User: Here is the target, an acylphosphatase: MKRLSALVYGKVQGVFFRRNTELIALKLGLTGYVENLKDGSVKVVAEGEEDKLKDLLVWLHKGPENAIVERVSYDFLQATGEFKTFTKVWSKDAFWL

And the starting nanobody: QVQLQESGGGLVQAGGSLRLSCAASGTIFSIFNVGWYRQAPGKERELVAGIDDEELTKYADSVKSRFTISRDNAKNTVYLQMNSLKPEDTAVYYCAARFLRDLKRVYWGQGTQVTVSS

Where do they meet?

Expert: The binder's CDR2 lies against the target's Q13–F16 loop, the helix residues F17–R19 and the K88–W90 stretch. Its CDR1 also meets that loop, while its CDR3 and framework reach the target's F95 and L97. Numbering is sequential along each chain. Every structure and outcome here is computed, not measured, so all statements about binding are predictions.

User: The starting design is the first baseline, and each step edits the best design so far. The binder's D52 forms a salt bridge with the target's R18 and rests against its W90. What does D52V do?

Expert: It is predicted to be very harmful, leaving no reliable binding arrangement. Valine has no charge to pair with R18, which probably explains the loss.

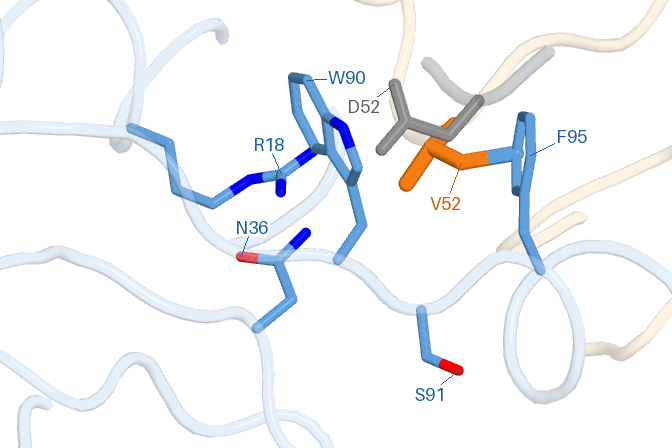
D52V near the target's R18 and W90, with the old side chain gray, the new one orange and target residues blue. Each close-up shows one of several predicted models, with close polar atoms joined by dashes; the discussion ignores those that don't recur across predictions.

User: The binder's L56 lies against the target's K88, V89 and W90. What about L56Y?

Expert: This edit is predicted to be severely harmful, and the complex becomes uncertain. A rigid, bulky ring may fit poorly there.

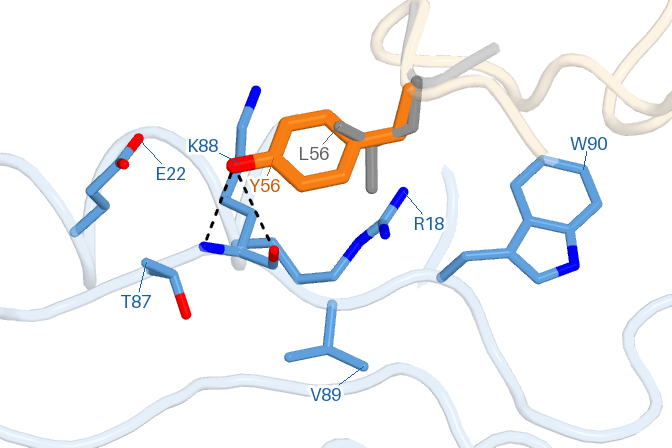
L56Y beside the target's K88, V89 and W90.

User: And L56F together with I51S, where I51 only grazes the target's W90?

Expert: The pair is predicted to be plainly harmful. S51 makes no lasting contact, F56 keeps only W90, and the binder's E54 loses its backbone hydrogen bond to the target's K88. The ring may again be at fault, though I51S could contribute.

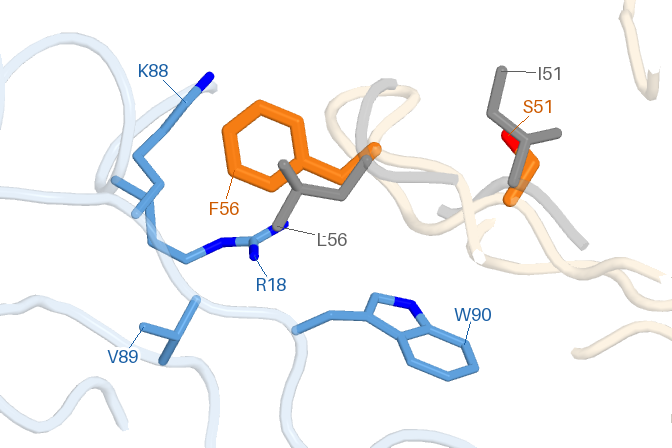
L56F and I51S with the target's K88, V89 and W90.

User: The binder's E54 contacts the target's F16, hydrogen-bonds to the backbone of F17–R19 and forms salt bridges with R18 and K88. The binder's K58 rests on the target's W90. How do E54W and K58Y fare?

Expert: Together they are predicted to be very harmful, with no dependable placement. A carboxylate suits the exposed backbone NH groups at a helix's start, and tryptophan cannot replace it. That is the likely cause, but K58Y is not ruled out.

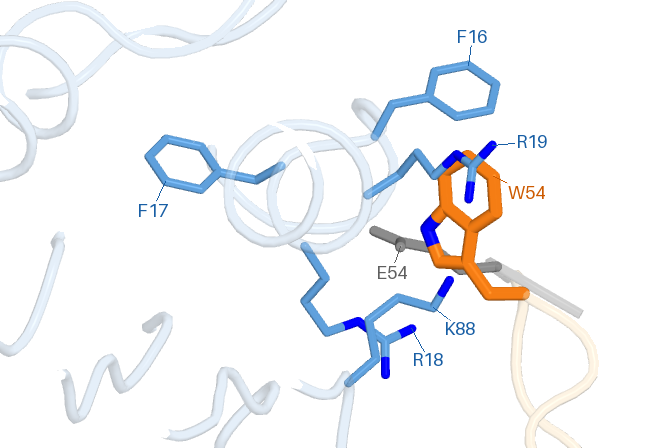
E54W by the target's F16, F17, R18, R19 and K88.

User: In CDR2, D53 hydrogen-bonds to the backbone of the target's G14 and pairs with its R18. What happens with D53G?

Expert: Removing that side chain is predicted to be highly harmful, and the binder's position becomes unclear. Both polar links presumably matter, and glycine may also loosen the loop.

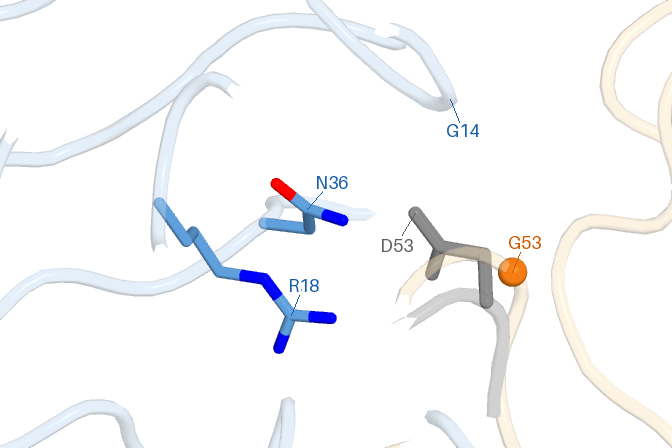
D53G near the target's G14, R18 and N36.

User: What about L56M, at the leucine lying on the target's K88, V89 and W90?

Expert: It is predicted to be harmless, though no gain, so the baseline keeps leucine. Methionine touches the same residues, probably because a flexible, nonpolar chain adapts where rings struggle.

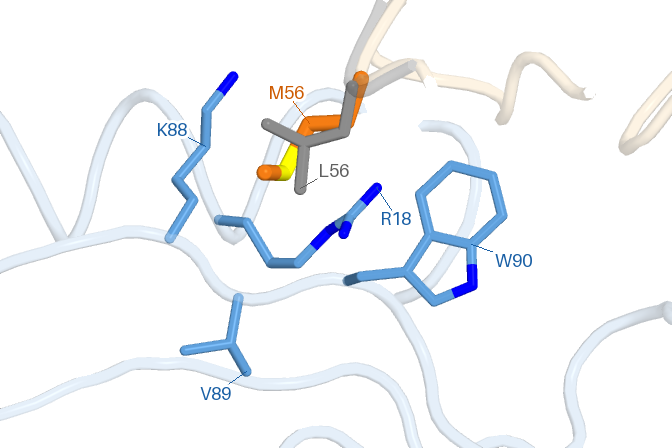
L56M against the target's K88, V89 and W90.

User: In CDR1, F32 sits on the target's Q13 and G14. Suppose F32H joins D53Q, at the aspartate linking G14 and R18?

Expert: The combination is predicted to be very harmful and yields no trustworthy complex. Losing the charge at 53 could suffice, but the effect of F32H cannot be separated.

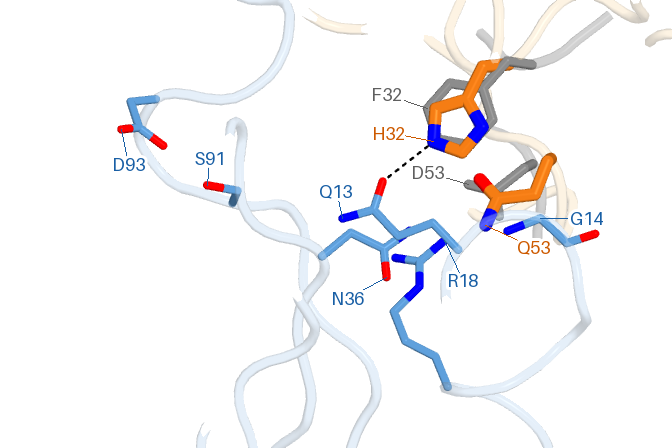
D53Q and F32H near the target's Q13, G14 and R18.

User: Next, E54D at the glutamate holding the target's helix, plus L56Y at the leucine beside its W90?

Expert: These are predicted to be strongly harmful, with no settled arrangement. L56Y does that alone, so this says little about a shorter acid at 54.

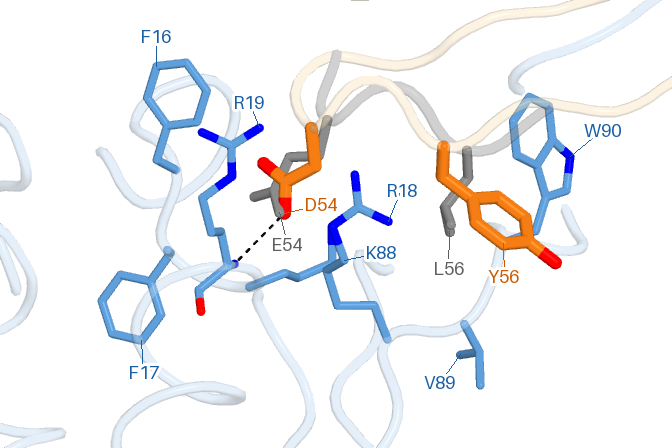
E54D and L56Y with the target's F16–R19 and K88–W90.

User: D52E lengthens the acid that meets the target's R18 and W90. How does it do?

Expert: It is predicted to be very harmful despite keeping the charge. No reliable complex emerges, suggesting that the carboxylate's reach matters too.

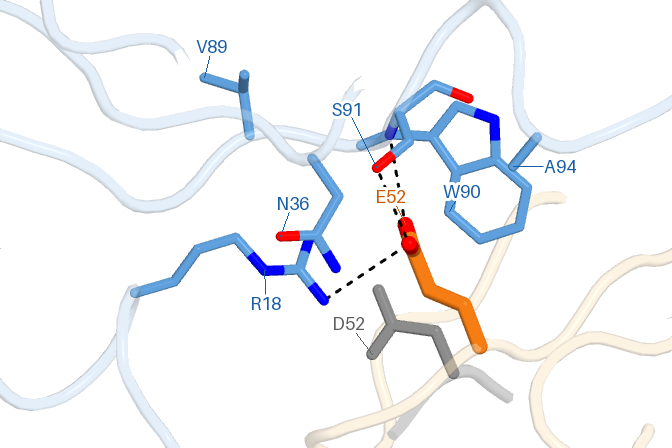
D52E near the target's R18, N36 and W90.

User: And D52T at that same R18 partner, with L100S in CDR3, where leucine brushes the target's Q13 and G14?

Expert: Jointly they are predicted to be severely harmful, leaving the placement in doubt. Threonine cannot form the salt bridge, a plausible cause, while the share of L100S is unknown.

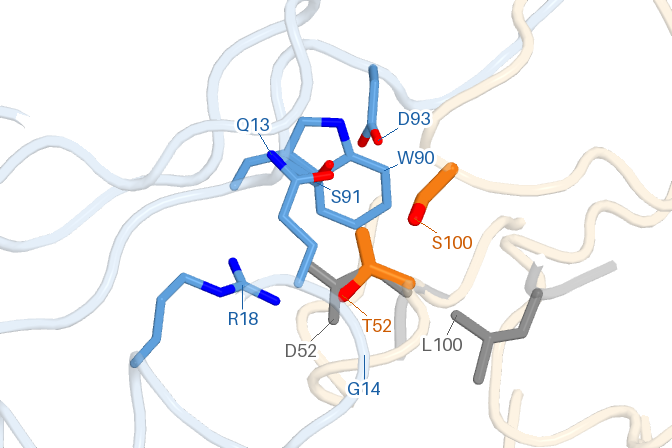
D52T and L100S overlaid on the baseline's arrangement, near the target's Q13, G14, R18 and W90.

User: What about F32Q and D53R, replacing the ring on the target's Q13 and G14 and the acid on its G14 and R18?

Expert: This step is predicted to be very harmful, with no convincing fit. Arginine at 53 would likely repel R18, though F32Q may play a part.

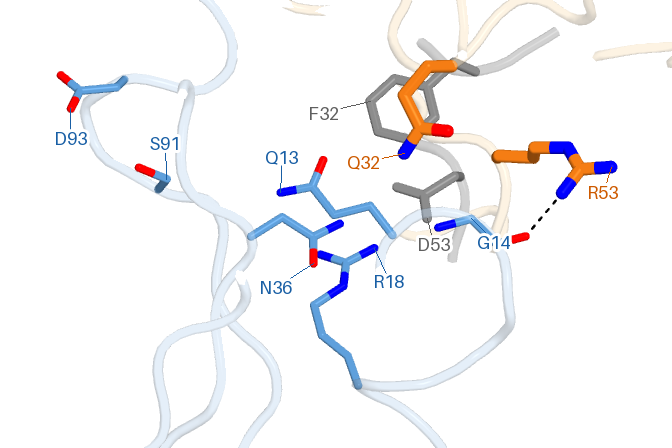
D53R and F32Q by the target's Q13, G14 and R18.

User: Now E54Y, at the acid bound to the target's F17–R19 and K88, with L56M, at the leucine along K88–W90?

Expert: The two are predicted to be highly harmful, and the binder finds no clear position. Since L56M alone is tolerated, losing the glutamate's polar network is the probable reason.

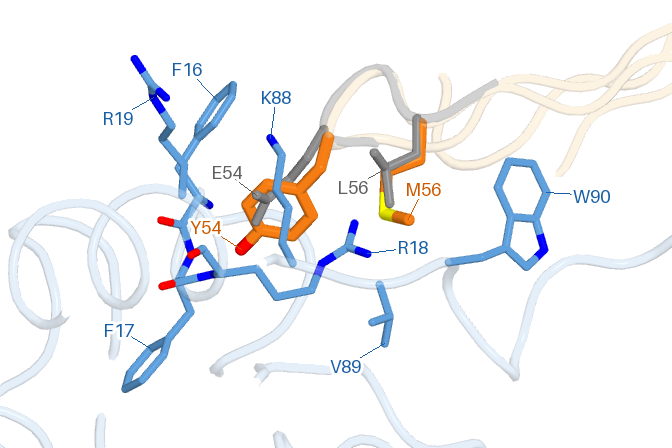
E54Y and L56M overlaid on the baseline's arrangement, with the target's F16–R19 and K88–W90.

User: D52N swaps the acid beside the target's R18 and W90 for an amide. What follows?

Expert: Even this is predicted to be very harmful, giving no dependable complex. Asparagine keeps the size and glutamate kept the charge, so the position seems to need both.

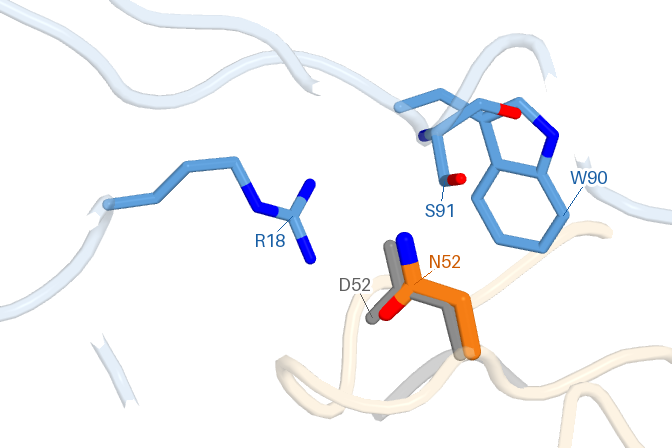
D52N overlaid on the baseline's arrangement, near the target's R18, W90 and S91.

User: V34 in CDR1 just reaches the target's W96, and G50 in CDR2 grazes its W90. What do V34A and G50M do?

Expert: They are predicted to be helpful, and both enter the baseline. M50 lies against the target's W90 and L97, while A34 brushes L97. Methionine plausibly fills a hydrophobic gap, with alanine perhaps making room, but neither is tested alone.

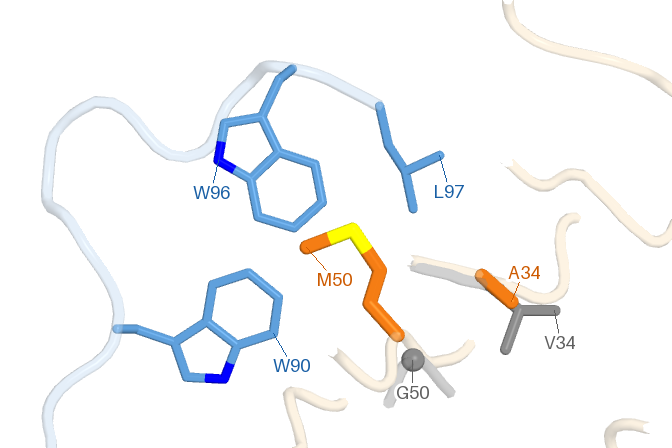
G50M and V34A with the target's W90, W96 and L97.

User: With A34 lightly touching the target's L97, what about A34N?

Expert: That edit is predicted to be harmful. N34 still only brushes L97. The binder's K58 gains the target's W96, and its R101 moves away from the target's like-charged K11, neither of which explains the decline. A larger side chain may simply fit less well.

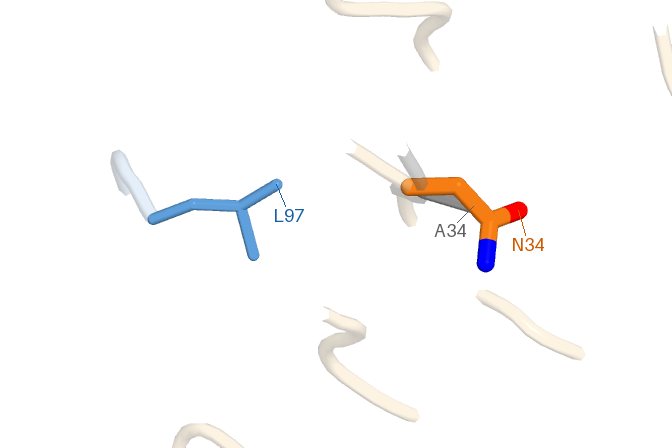
A34N beside the target's L97.

User: And I28T, at a residue with no stable target contact, plus F32R, at the ring on the target's Q13 and G14?

Expert: The pair is predicted to be helpful and joins the baseline. The binder shifts, and R32 hydrogen-bonds to the target's S91 and forms a salt bridge with its D93. The binder's R45 meets the target's L97, and the binder's R98 bonds to the D93 backbone, though it nears the target's positive K38. T28 still makes no lasting contact, so the new charge pair is the likelier reason, without being isolated.

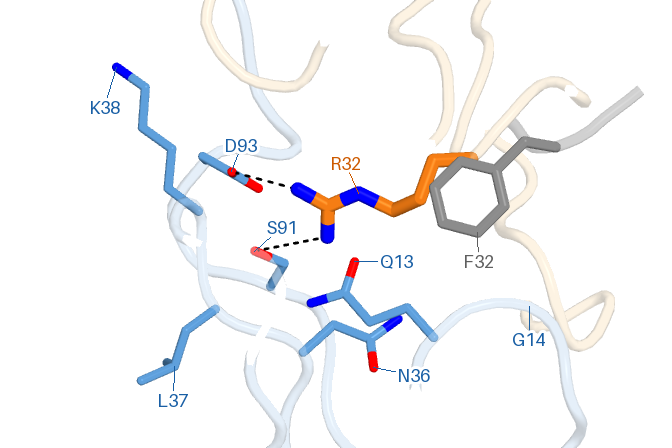
F32R among the target's Q13, G14, S91 and D93.

User: A34 now grazes the target's W96, and L103 in CDR3 rests on its K38. How do A34I and L103Y fare?

Expert: Together they are predicted to be harmful. I34 loses touch with the target, while Y103 spreads over its K38, D39 and G40. The binder's R32 bonds to the target's L37 backbone, M50 reaches F95, E54 regains its K88 backbone bond, and R98 leaves K38. These favorable-looking changes don't explain the result. Bulk at 34 may be the problem, or the tyrosine may be.

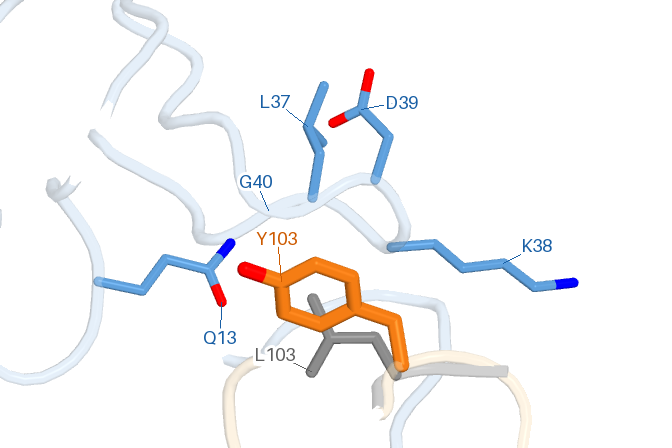
L103Y with the target's K38, D39 and G40.

User: At the base of CDR3, A97 lightly touches the target's W96. What does A97H do?

Expert: It is predicted to be helpful and is carried into the baseline. H97 itself still only grazes W96, but the binder's R32 gains the target's L37 backbone and M50 gains its F95. The effect may be indirect, though both contacts also appear in the previous, harmful step and so cannot fully explain it.

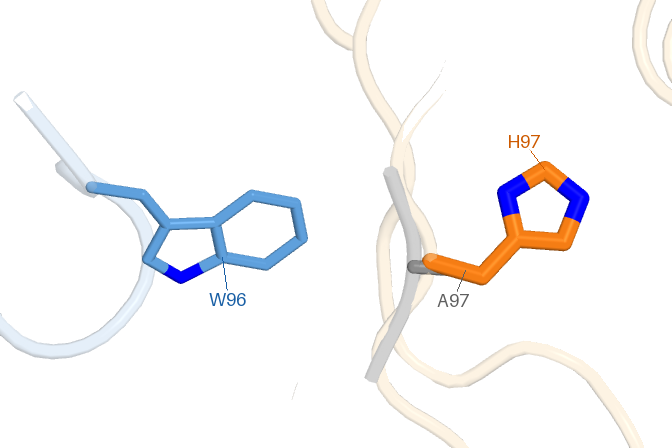
A97H next to the target's W96.

User: Which design is best overall, and what does this target want?

Expert: The best carries I28T, F32R, V34A, G50M and A97H, and is predicted to be far better than the start, with a confidently modelled interface: QVQLQESGGGLVQAGGSLRLSCAASGTTFSIRNAGWYRQAPGKERELVAMIDDEELTKYADSVKSRFTISRDNAKNTVYLQMNSLKPEDTAVYYCAHRFLRDLKRVYWGQGTQVTVSS

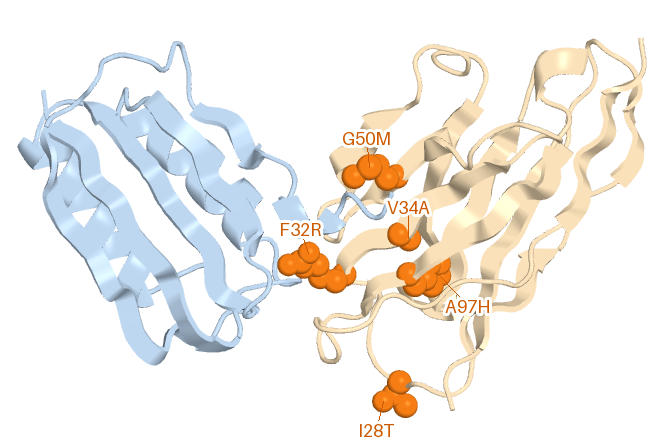
The whole final complex, with the target pale blue, the binder pale orange and the changed side chains as orange spheres.

The predictions favor three binder acids around the target's R18: aspartate at 52, aspartate at 53 reaching the G14 backbone, and glutamate at 54 capping the helix and pairing with K88. Binder position 56 suits leucine or methionine.

The target's hydrophobic W90, F95, W96 and L97 favor broad packing, supplied by the binder's M50, K58 and framework residues Y37, R45 and W108. Its D93 pairs with binder arginines at 32 and 98. Histidine at binder position 97 and a small alanine at 34 are also favored, for less certain reasons.

The predictions argue against replacing any of the three acids, even conservatively at 52, against aromatic rings at 56, and against enlarging the alanine at 34.